Interviewer: The target is a Ycf48/Hcf136-like domain protein from an unclassified Planctomycetota bacterium: MRLLVSFLCLMVLSSCSPPDTAPRITHPDWDKAAGKGRYLINVPEGWKGSVEDKNGKIAVTNVVLKGKRGWAIDYHLMFVARSDDAGKTWRVVNSEKCHMPWGLHVVSEDCTWVWGSHTTETPWYSTESSIIVTRDGGKTWYQLPEKVDFLYNVEVLSEDHVIVFGRIRPDIWPEFSDPLALPVVRLETFDGGKTFKADFLKQ

The starting nanobody, numbered sequentially rather than by an antibody scheme, is: EVQLVESGGGLVQPGGSLRLSCVGSGRIIRTSEIGWYRQAPGQEPEFLARIFTDGDTLYADSVKGRFTISRDLAKSTVYLQMDYLKPEDTAVYYCNAFNFRGPRFAWGQGTQVTVSS

Folding the sequences together gives this model.
Amino acid sequence: MRLLVSFLCLMVLSSCSPPDTAPRITHPDWDKAAGKGRYLINVPEGWKGSVEDKNGKIAVTNVVLKGKRGWAIDYHLMFVARSDDAGKTWRVVNSEKCHMPWGLHVVSEDCTWVWGSHTTETPWYSTESSIIVTRDGGKTWYQLPEKVDFLYNVEVLSEDHVIVFGRIRPDIWPEFSDPLALPVVRLETFDGGKTFKADFLKQ
Amino acid sequence: EVQLVESGGGLVQPGGSLRLSCVGSGRIIRTSEIGWYRQAPGQEPEFLARIFTDGDTLYADSVKGRFTISRDLAKSTVYLQMDYLKPEDTAVYYCNAFNFRGPRFAWGQGTQVTVSS
């Protein structure tokens, strides 16, 4: 049974690829020691929490720097942050559409894709996957209308060319109403998420 | 399926203490960042504390000095010790496991904490 080959499933379903395909540049202010593969940054301005003093730094899920522009996300601290000084200082650029981000891909200075979970009033019952994009440096965010359960991977090929892997949502795809048999779907957009081509993958 | 189960909630008077437990199946506690959150009705979850896979910790200001996160890998359990409880600590408390490199996340079902005189 091909679906029982865990190695194949892990290789296909891993979404850590952007960090694996391009080395993350270690900035002088970034320190791996805090999280063993996490990024250590100065606390972003506008973050509503506070942290233990580690020289004013926190460990976060992901950081990408392109020139002076930087982007940082953290799943547990629930923020997206931006830097305009090559990662020296950060400020929160809130998104109410993706509360718990875990994936990040920077396309250009002003265009960044972020994905993760969108919590509801009862997060353990209804944490929807959310995929959002800014095209103005984080001032506004567009949320993709297509939704999947168990988001596995997002591949950003260009500003408008994106591939999403996940399982079908039964309320959006009623012909797949058995939650234990939900197929993996590959959604591909060439227009920045306005329309999608769906391909159902064998398990 | 990855499973987390919270326990240890209940009714407590102001100034009291509770210890919450988050028990994980399999290797989830060893391989994941574990965070504690709370949520009052109609509000977004509030981050409280996290413990990294290397044992380092981080606390929100609202609970620093009163709450302590810890873990026992042999028991596959993460704890939240809550001291000097206040009525504003009343909420459902959830643990969450996040693993950037494998299965992404799991939530527990929550445990109610009520601080009332």

Where does it sit?

Designer: Against a largely loop-built surface around the target's Tyr75 and His76, with target Arg38 and Asp74 offering charges and Met100, Trp102 and Trp124 offering nonpolar contact. Both the CDRs and the framework take part. All structures and binding changes here are computed, not measured. Each variant is compared with its parent, the best design so far.

Interviewer: Take Tyr59Ile in CDR2, where tyrosine rests against target Glu52.

Designer: Predicted binding is unchanged. The pose shifts and isoleucine only grazes target Val51 and Glu52, so the ring seems dispensable.

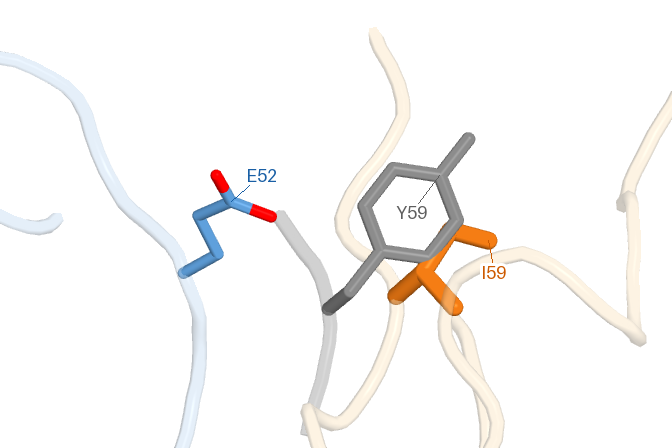
Tyr59Ile beside target Glu52, with the old side chain gray, the new one orange and target residues blue. Here and below, any dashes link polar atoms that lie close in one sampled model; the text follows the consensus of the predictions, so the two can differ.

Interviewer: Gly35 in CDR1 just brushes target His76. What about Gly35Arg?

Designer: It is predicted to diminish binding sharply, and no reliable pose emerges. Probably a long, charged side chain cannot fit where glycine approaches the target.

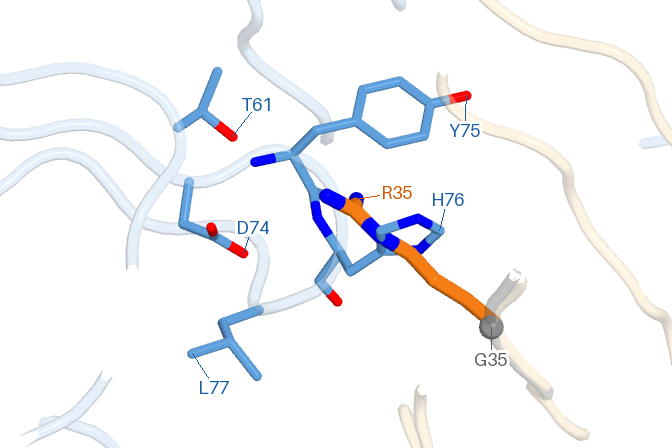
Gly35Arg laid onto the parent's pose, near target Asp74, Tyr75 and His76.

Interviewer: And Tyr59Ile/Phe98Tyr? Tyr59 meets target Glu52, while CDR3's Phe98 lies against target Thr61, Tyr75 and Trp102.

Designer: The pair is expected to hurt, and its placement is uncertain. Since Tyr59Ile alone is neutral, suspicion falls on the added hydroxyl, which may not suit those aromatic neighbours. Phe98Tyr is not tested alone, though.

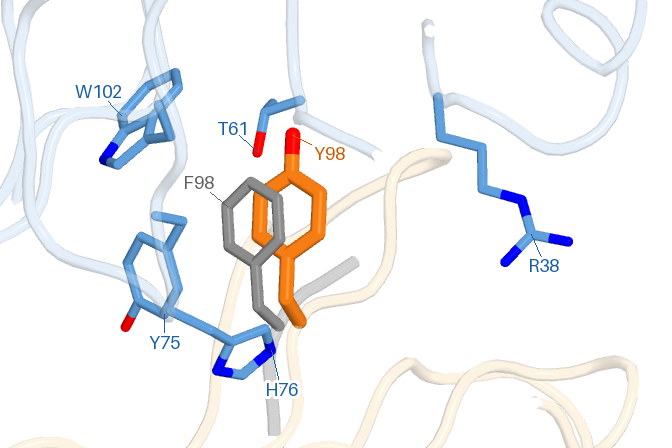
Phe98Tyr with target Thr61, Tyr75 and Trp102.

Interviewer: Consider Glu33Asp/Phe100Asp. CDR1's Glu33 forms a salt bridge with target Arg38 and touches His76; CDR3's Phe100 skims that arginine.

Designer: The modelled interface holds level. Asp33 makes a backbone hydrogen bond to target His76, and Asp100 finds no lasting partner. The binder's Asp54 now pairs with target Arg38, perhaps compensating for the lost bridge.

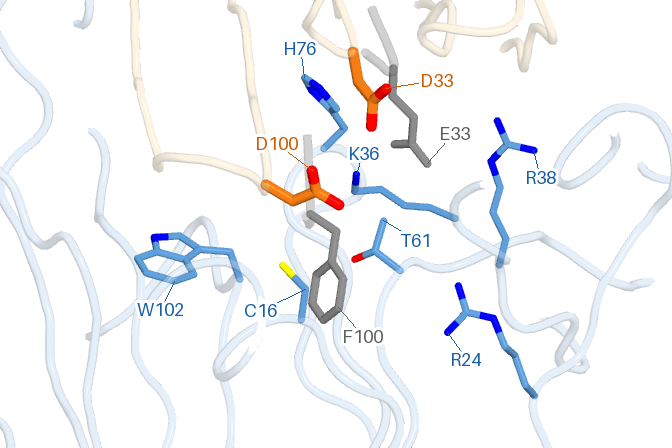
Glu33Asp/Phe100Asp with target Arg38, Thr61 and His76.

Interviewer: What does Arg104Asn do in CDR3, where arginine leans on target Trp102?

Designer: It leaves predicted binding about the same. Asparagine still reaches the tryptophan, so length and positive charge seem unnecessary here.

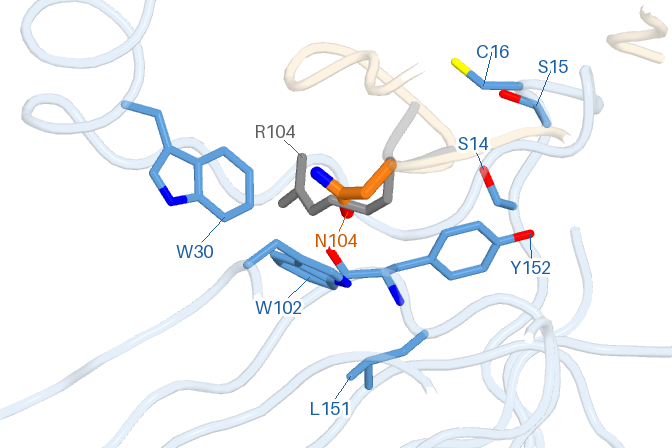
Arg104Asn near target Trp102.

Interviewer: Asn96, at the base of CDR3, touches and hydrogen-bonds to target Tyr75. How does Asn96Leu fare?

Designer: It is predicted to bind more weakly. Leucine keeps the contact but cannot make the hydrogen bond, and the binder's Tyr37 loses touch with target Met100. The amide's polarity probably matters, since leucine is similar in size.

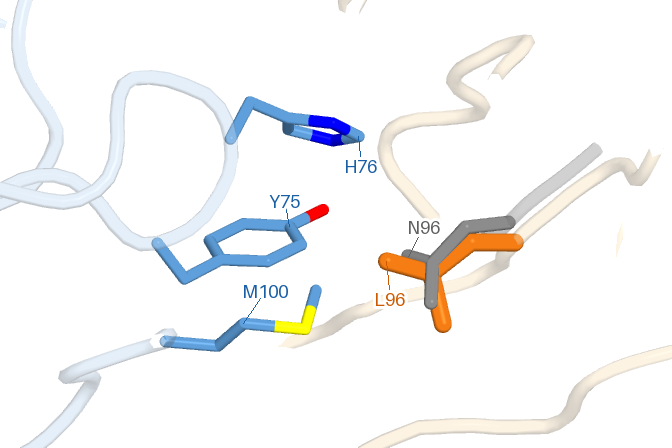
Asn96Leu with target Tyr75, His76 and Met100.

Interviewer: What about Asp56Glu, at a CDR2 position with no stable target contact?

Designer: Predicted binding is unchanged. Glutamate keeps the charge, and its extra reach finds no partner.

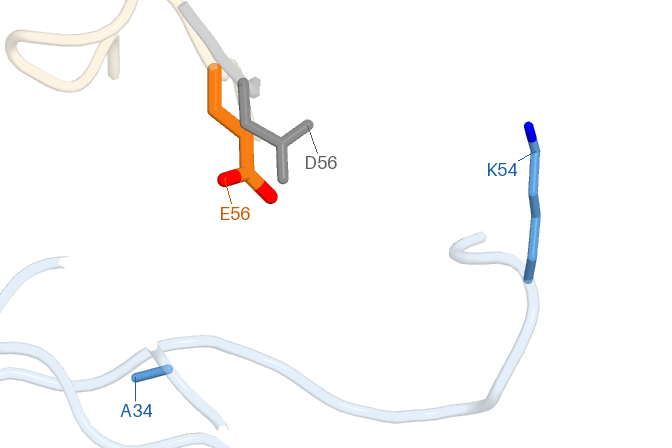
Asp56Glu with target Ala34 and Lys54.

Interviewer: Take Asp54Leu/Phe100Arg. CDR2's Asp54 lies against target Lys36, and Phe100 grazes target Arg38.

Designer: The modelled interface deteriorates, with no dependable pose. Removing an acid and adding a base near positive target residues could be unfavorable, but this variant cannot separate the two replacements.

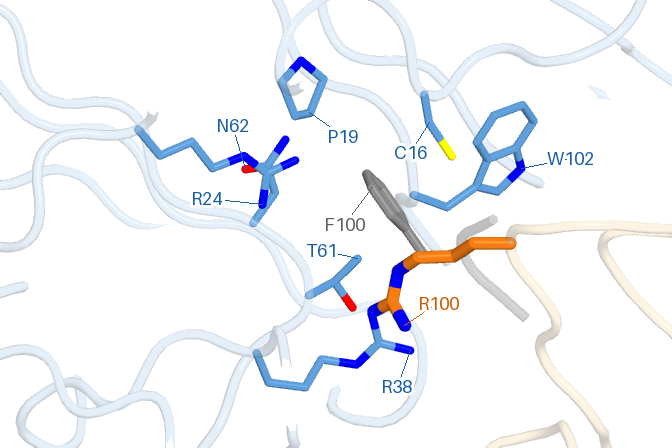
Phe100Arg laid onto the parent's pose, near target Arg38, Thr61 and Trp102.

Interviewer: And Glu33Asp/Leu58Ser? Glu33 contacts target Arg38 and His76, while CDR2's Leu58 rests on target Val51 and Leu77.

Designer: This is predicted to boost binding, and it becomes the parent. Asp33 only brushes target His76, and Ser58 has no persistent contact. The pose shifts: the binder's Phe47 reaches target Val51, Phe52 meets target Arg38, and Asp54 forms a salt bridge with that arginine. Smaller side chains may let the nanobody settle differently, but neither replacement can take the credit alone.

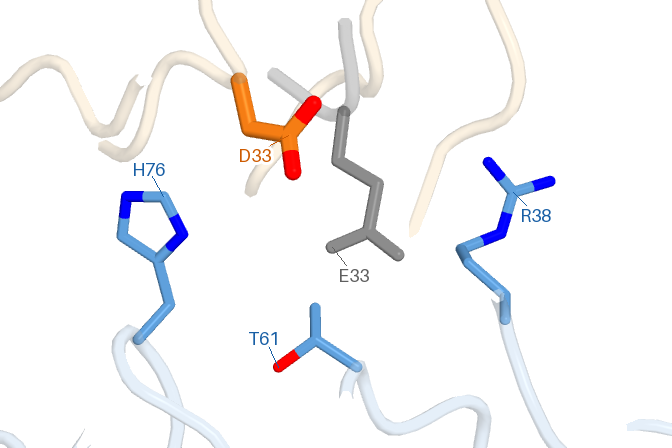
Glu33Asp with target Arg38, Thr61 and His76.

Interviewer: In this parent, Phe100 lightly touches target Ala34 and Gly35. What does Phe100Arg do by itself?

Designer: Predicted binding is improved, so it is carried forward. With another shift in pose, arginine lies against target Thr61, but also near the like-charged target Arg38, so the contacts do not fully explain the gain. The earlier loss alongside Asp54Leu may reflect that replacement or the different parent.

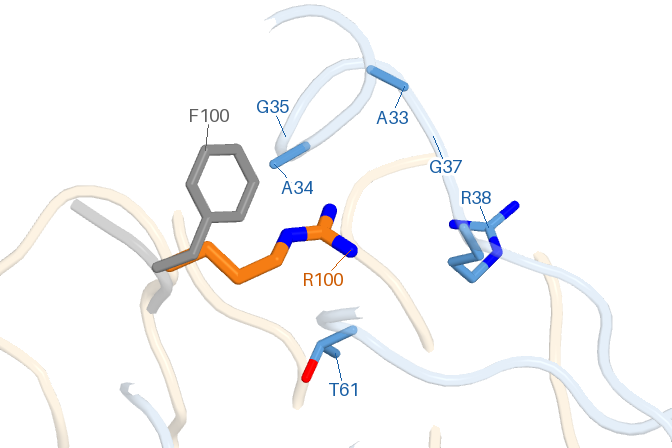
Phe100Arg with target Ala34, Gly35, Arg38 and Thr61.

Interviewer: Asp56 now forms salt bridges with target Arg38 and Lys54. What happens with Asp56Gln?

Designer: The variant is predicted to bind much more weakly. Glutamine holds neither partner, the pose moves, and the binder's Phe47 leaves target Val51. Charge probably matters in this pose; the harmless glutamate kept that charge, and came when the position was unengaged.

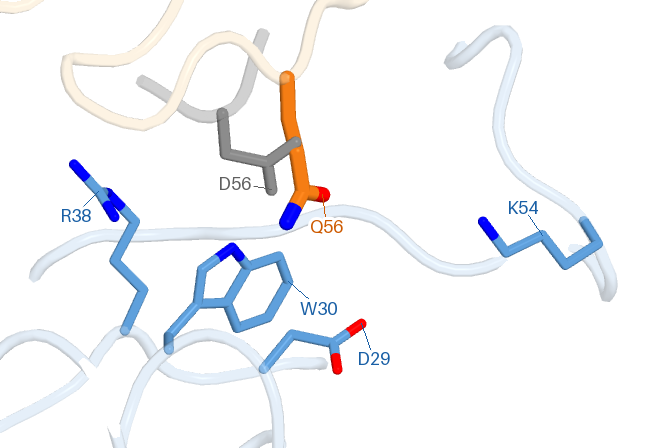
Asp56Gln with target Arg38 and Lys54.

Interviewer: How about Ile34Thr in CDR1, where isoleucine scarcely meets target His76?

Designer: It is expected to make no real difference. Threonine, also branched, keeps the same faint contact.

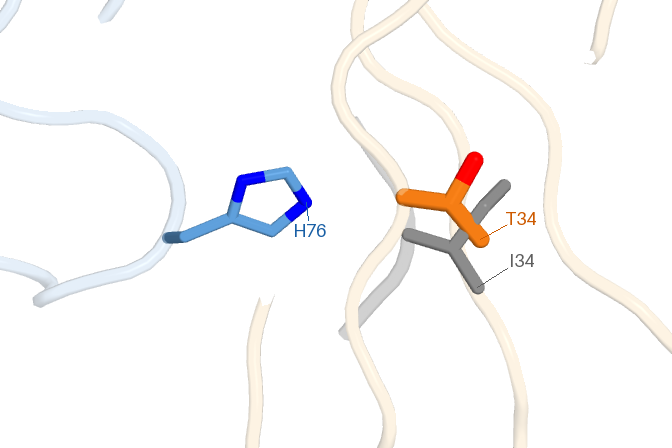
Ile34Thr beside target His76.

Interviewer: CDR2's Phe52 sits against target Arg38. What comes of Phe52Leu?

Designer: The modelled interface improves, making this the parent. Leucine still contacts target Arg38, but the pose shifts and that arginine changes partners: it releases the binder's Asp54 and Asp56, forms a salt bridge with Asp33 and hydrogen-bonds to Thr53. The binder's Pro45 also reaches target Thr119. The smaller side chain plausibly makes room for this arrangement.

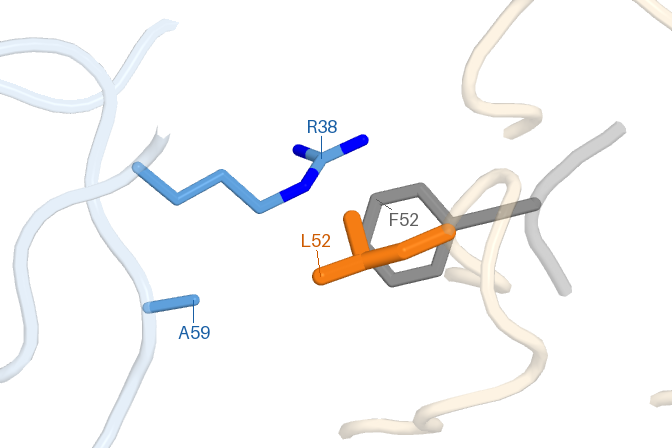
Phe52Leu with target Arg38 and Ala59.

Interviewer: With Asp33 bridging to target Arg38, what does Asp33Gln do?

Designer: Predicted binding is greatly reduced, and the pose becomes unreliable. Both glutamate and aspartate can form this bridge, whereas neutral glutamine cannot, so the missing charge is the likely cause.

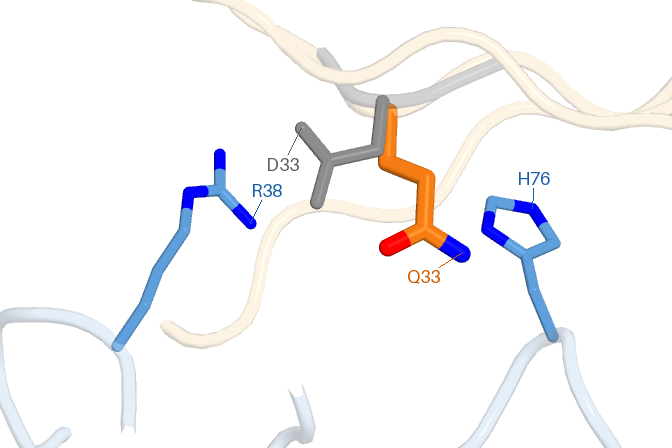
Asp33Gln laid onto the parent's pose, with target Arg38 and His76.

Interviewer: Consider Ile28Thr/Gly102Ile, in CDR1 and CDR3. Neither old residue has a regular target contact.

Designer: Together they are expected to hurt badly. Neither new residue engages the target, and the binder's Phe105 even gains contact with target Ser117. The contacts do not explain the loss.

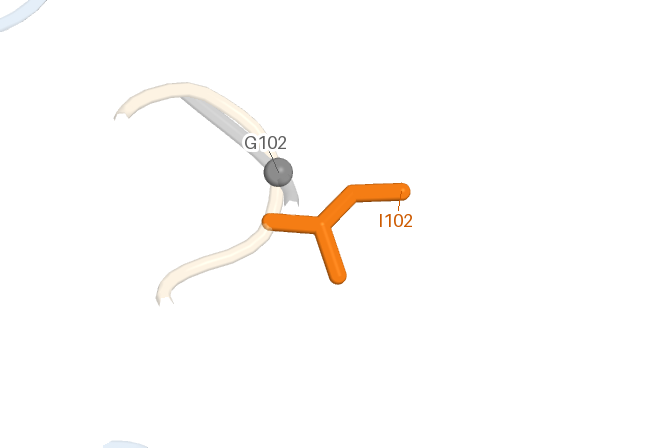
Gly102Ile, with no target residue close enough to draw.

Interviewer: And Ile34Thr/Arg101Val? Ile34 grazes target His76, while CDR3's Arg101 has no settled partner.

Designer: Predicted binding stays level. Threonine keeps the light touch, and valine brushes target Ala33. The pose shifts and the binder's Asn96 gains a backbone hydrogen bond to target His76, without net benefit. Both replaced side chains seem peripheral.

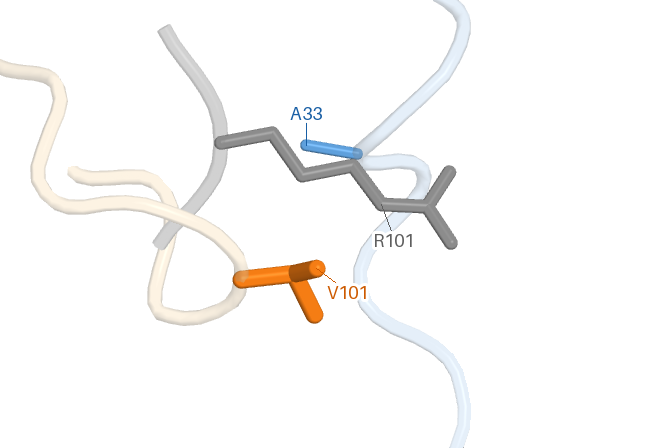
Arg101Val near target Ala33, with the parent laid onto the new pose.

Interviewer: What about Gly102Ile alone, from a glycine that stays clear of the target?

Designer: The modelled interface neither improves nor deteriorates. The pose moves and isoleucine just reaches target Asp29, so the loop apparently tolerates the bulk.

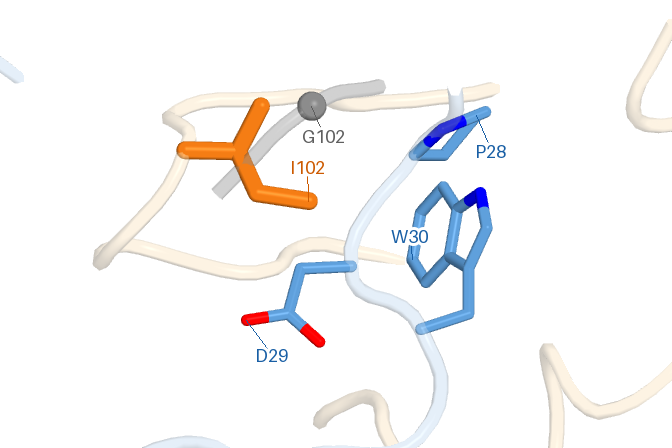
Gly102Ile near target Pro28, Asp29 and Trp30, with the parent laid onto the new pose.

Interviewer: And Ile28Thr alone, where isoleucine likewise has no lasting contact?

Designer: Predicted binding is unchanged, and threonine stays off the target too. Two individually neutral replacements thus give a large predicted loss together, perhaps through loop shape or variability in the prediction.

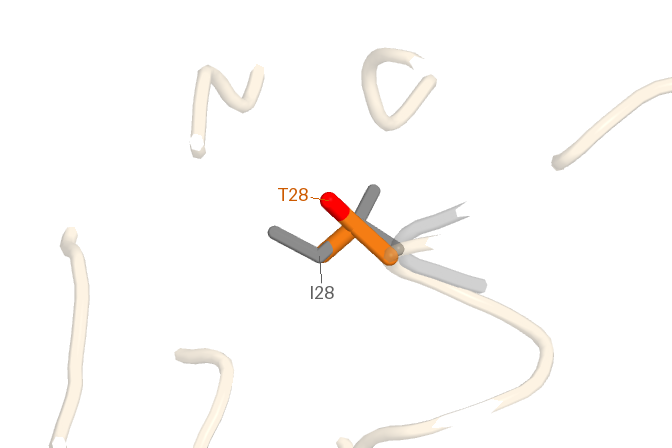
Ile28Thr, with no target residue close enough to draw.

Interviewer: Which design comes out best overall?

Designer: The one carrying Glu33Asp/Phe52Leu/Leu58Ser/Phe100Arg, which has a confidently modelled interface and is predicted to bind far more tightly than the start: EVQLVESGGGLVQPGGSLRLSCVGSGRIIRTSDIGWYRQAPGQEPEFLARILTDGDTSYADSVKGRFTISRDLAKSTVYLQMDYLKPEDTAVYYCNAFNRRGPRFAWGQGTQVTVSS

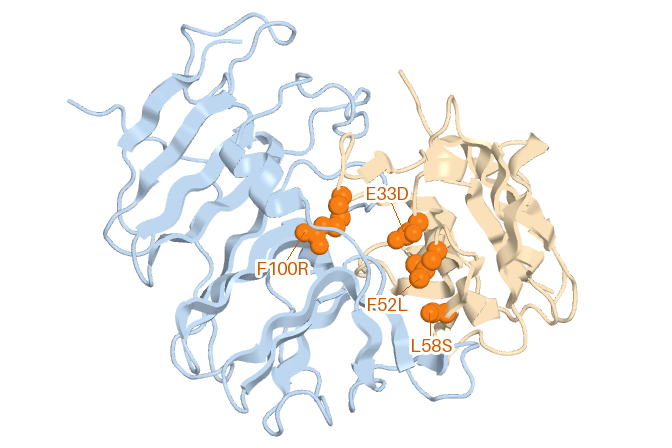
The final complex, with the target pale blue, the binder pale orange and side chains that differ from the start as orange spheres.

Interviewer: What does this target want from a binder?

Designer: The predictions favor an acid at binder position 33 facing target Arg38, with Leu52 and Thr53 alongside. Around target Tyr75 and His76, they favor tiny Gly35, hydrogen-bonding Asn96 and probably plain phenylalanine at 98. They also favor arginine at 100, which ends up hydrogen-bonding to the backbone of target Ala33, and Ser58, though only as tested with Asp33.

Several unvaried binder residues also carry the modelled interface. Arg50 pairs with target Asp74, Tyr37 and Phe47 flank target His76, Phe105 meets target Tyr75 and Phe150, and Tyr94 and Trp107 rest on target Trp124.

The predictions argue against bulk at binder position 35, leucine at 96, and neutralizing an acid engaged with target Arg38, whether Asp33 or Asp56. Positions 34, 59, 101 and 104 tolerate the replacements tried, but as 28 and 102 suggest, harmless replacements should not be assumed harmless together.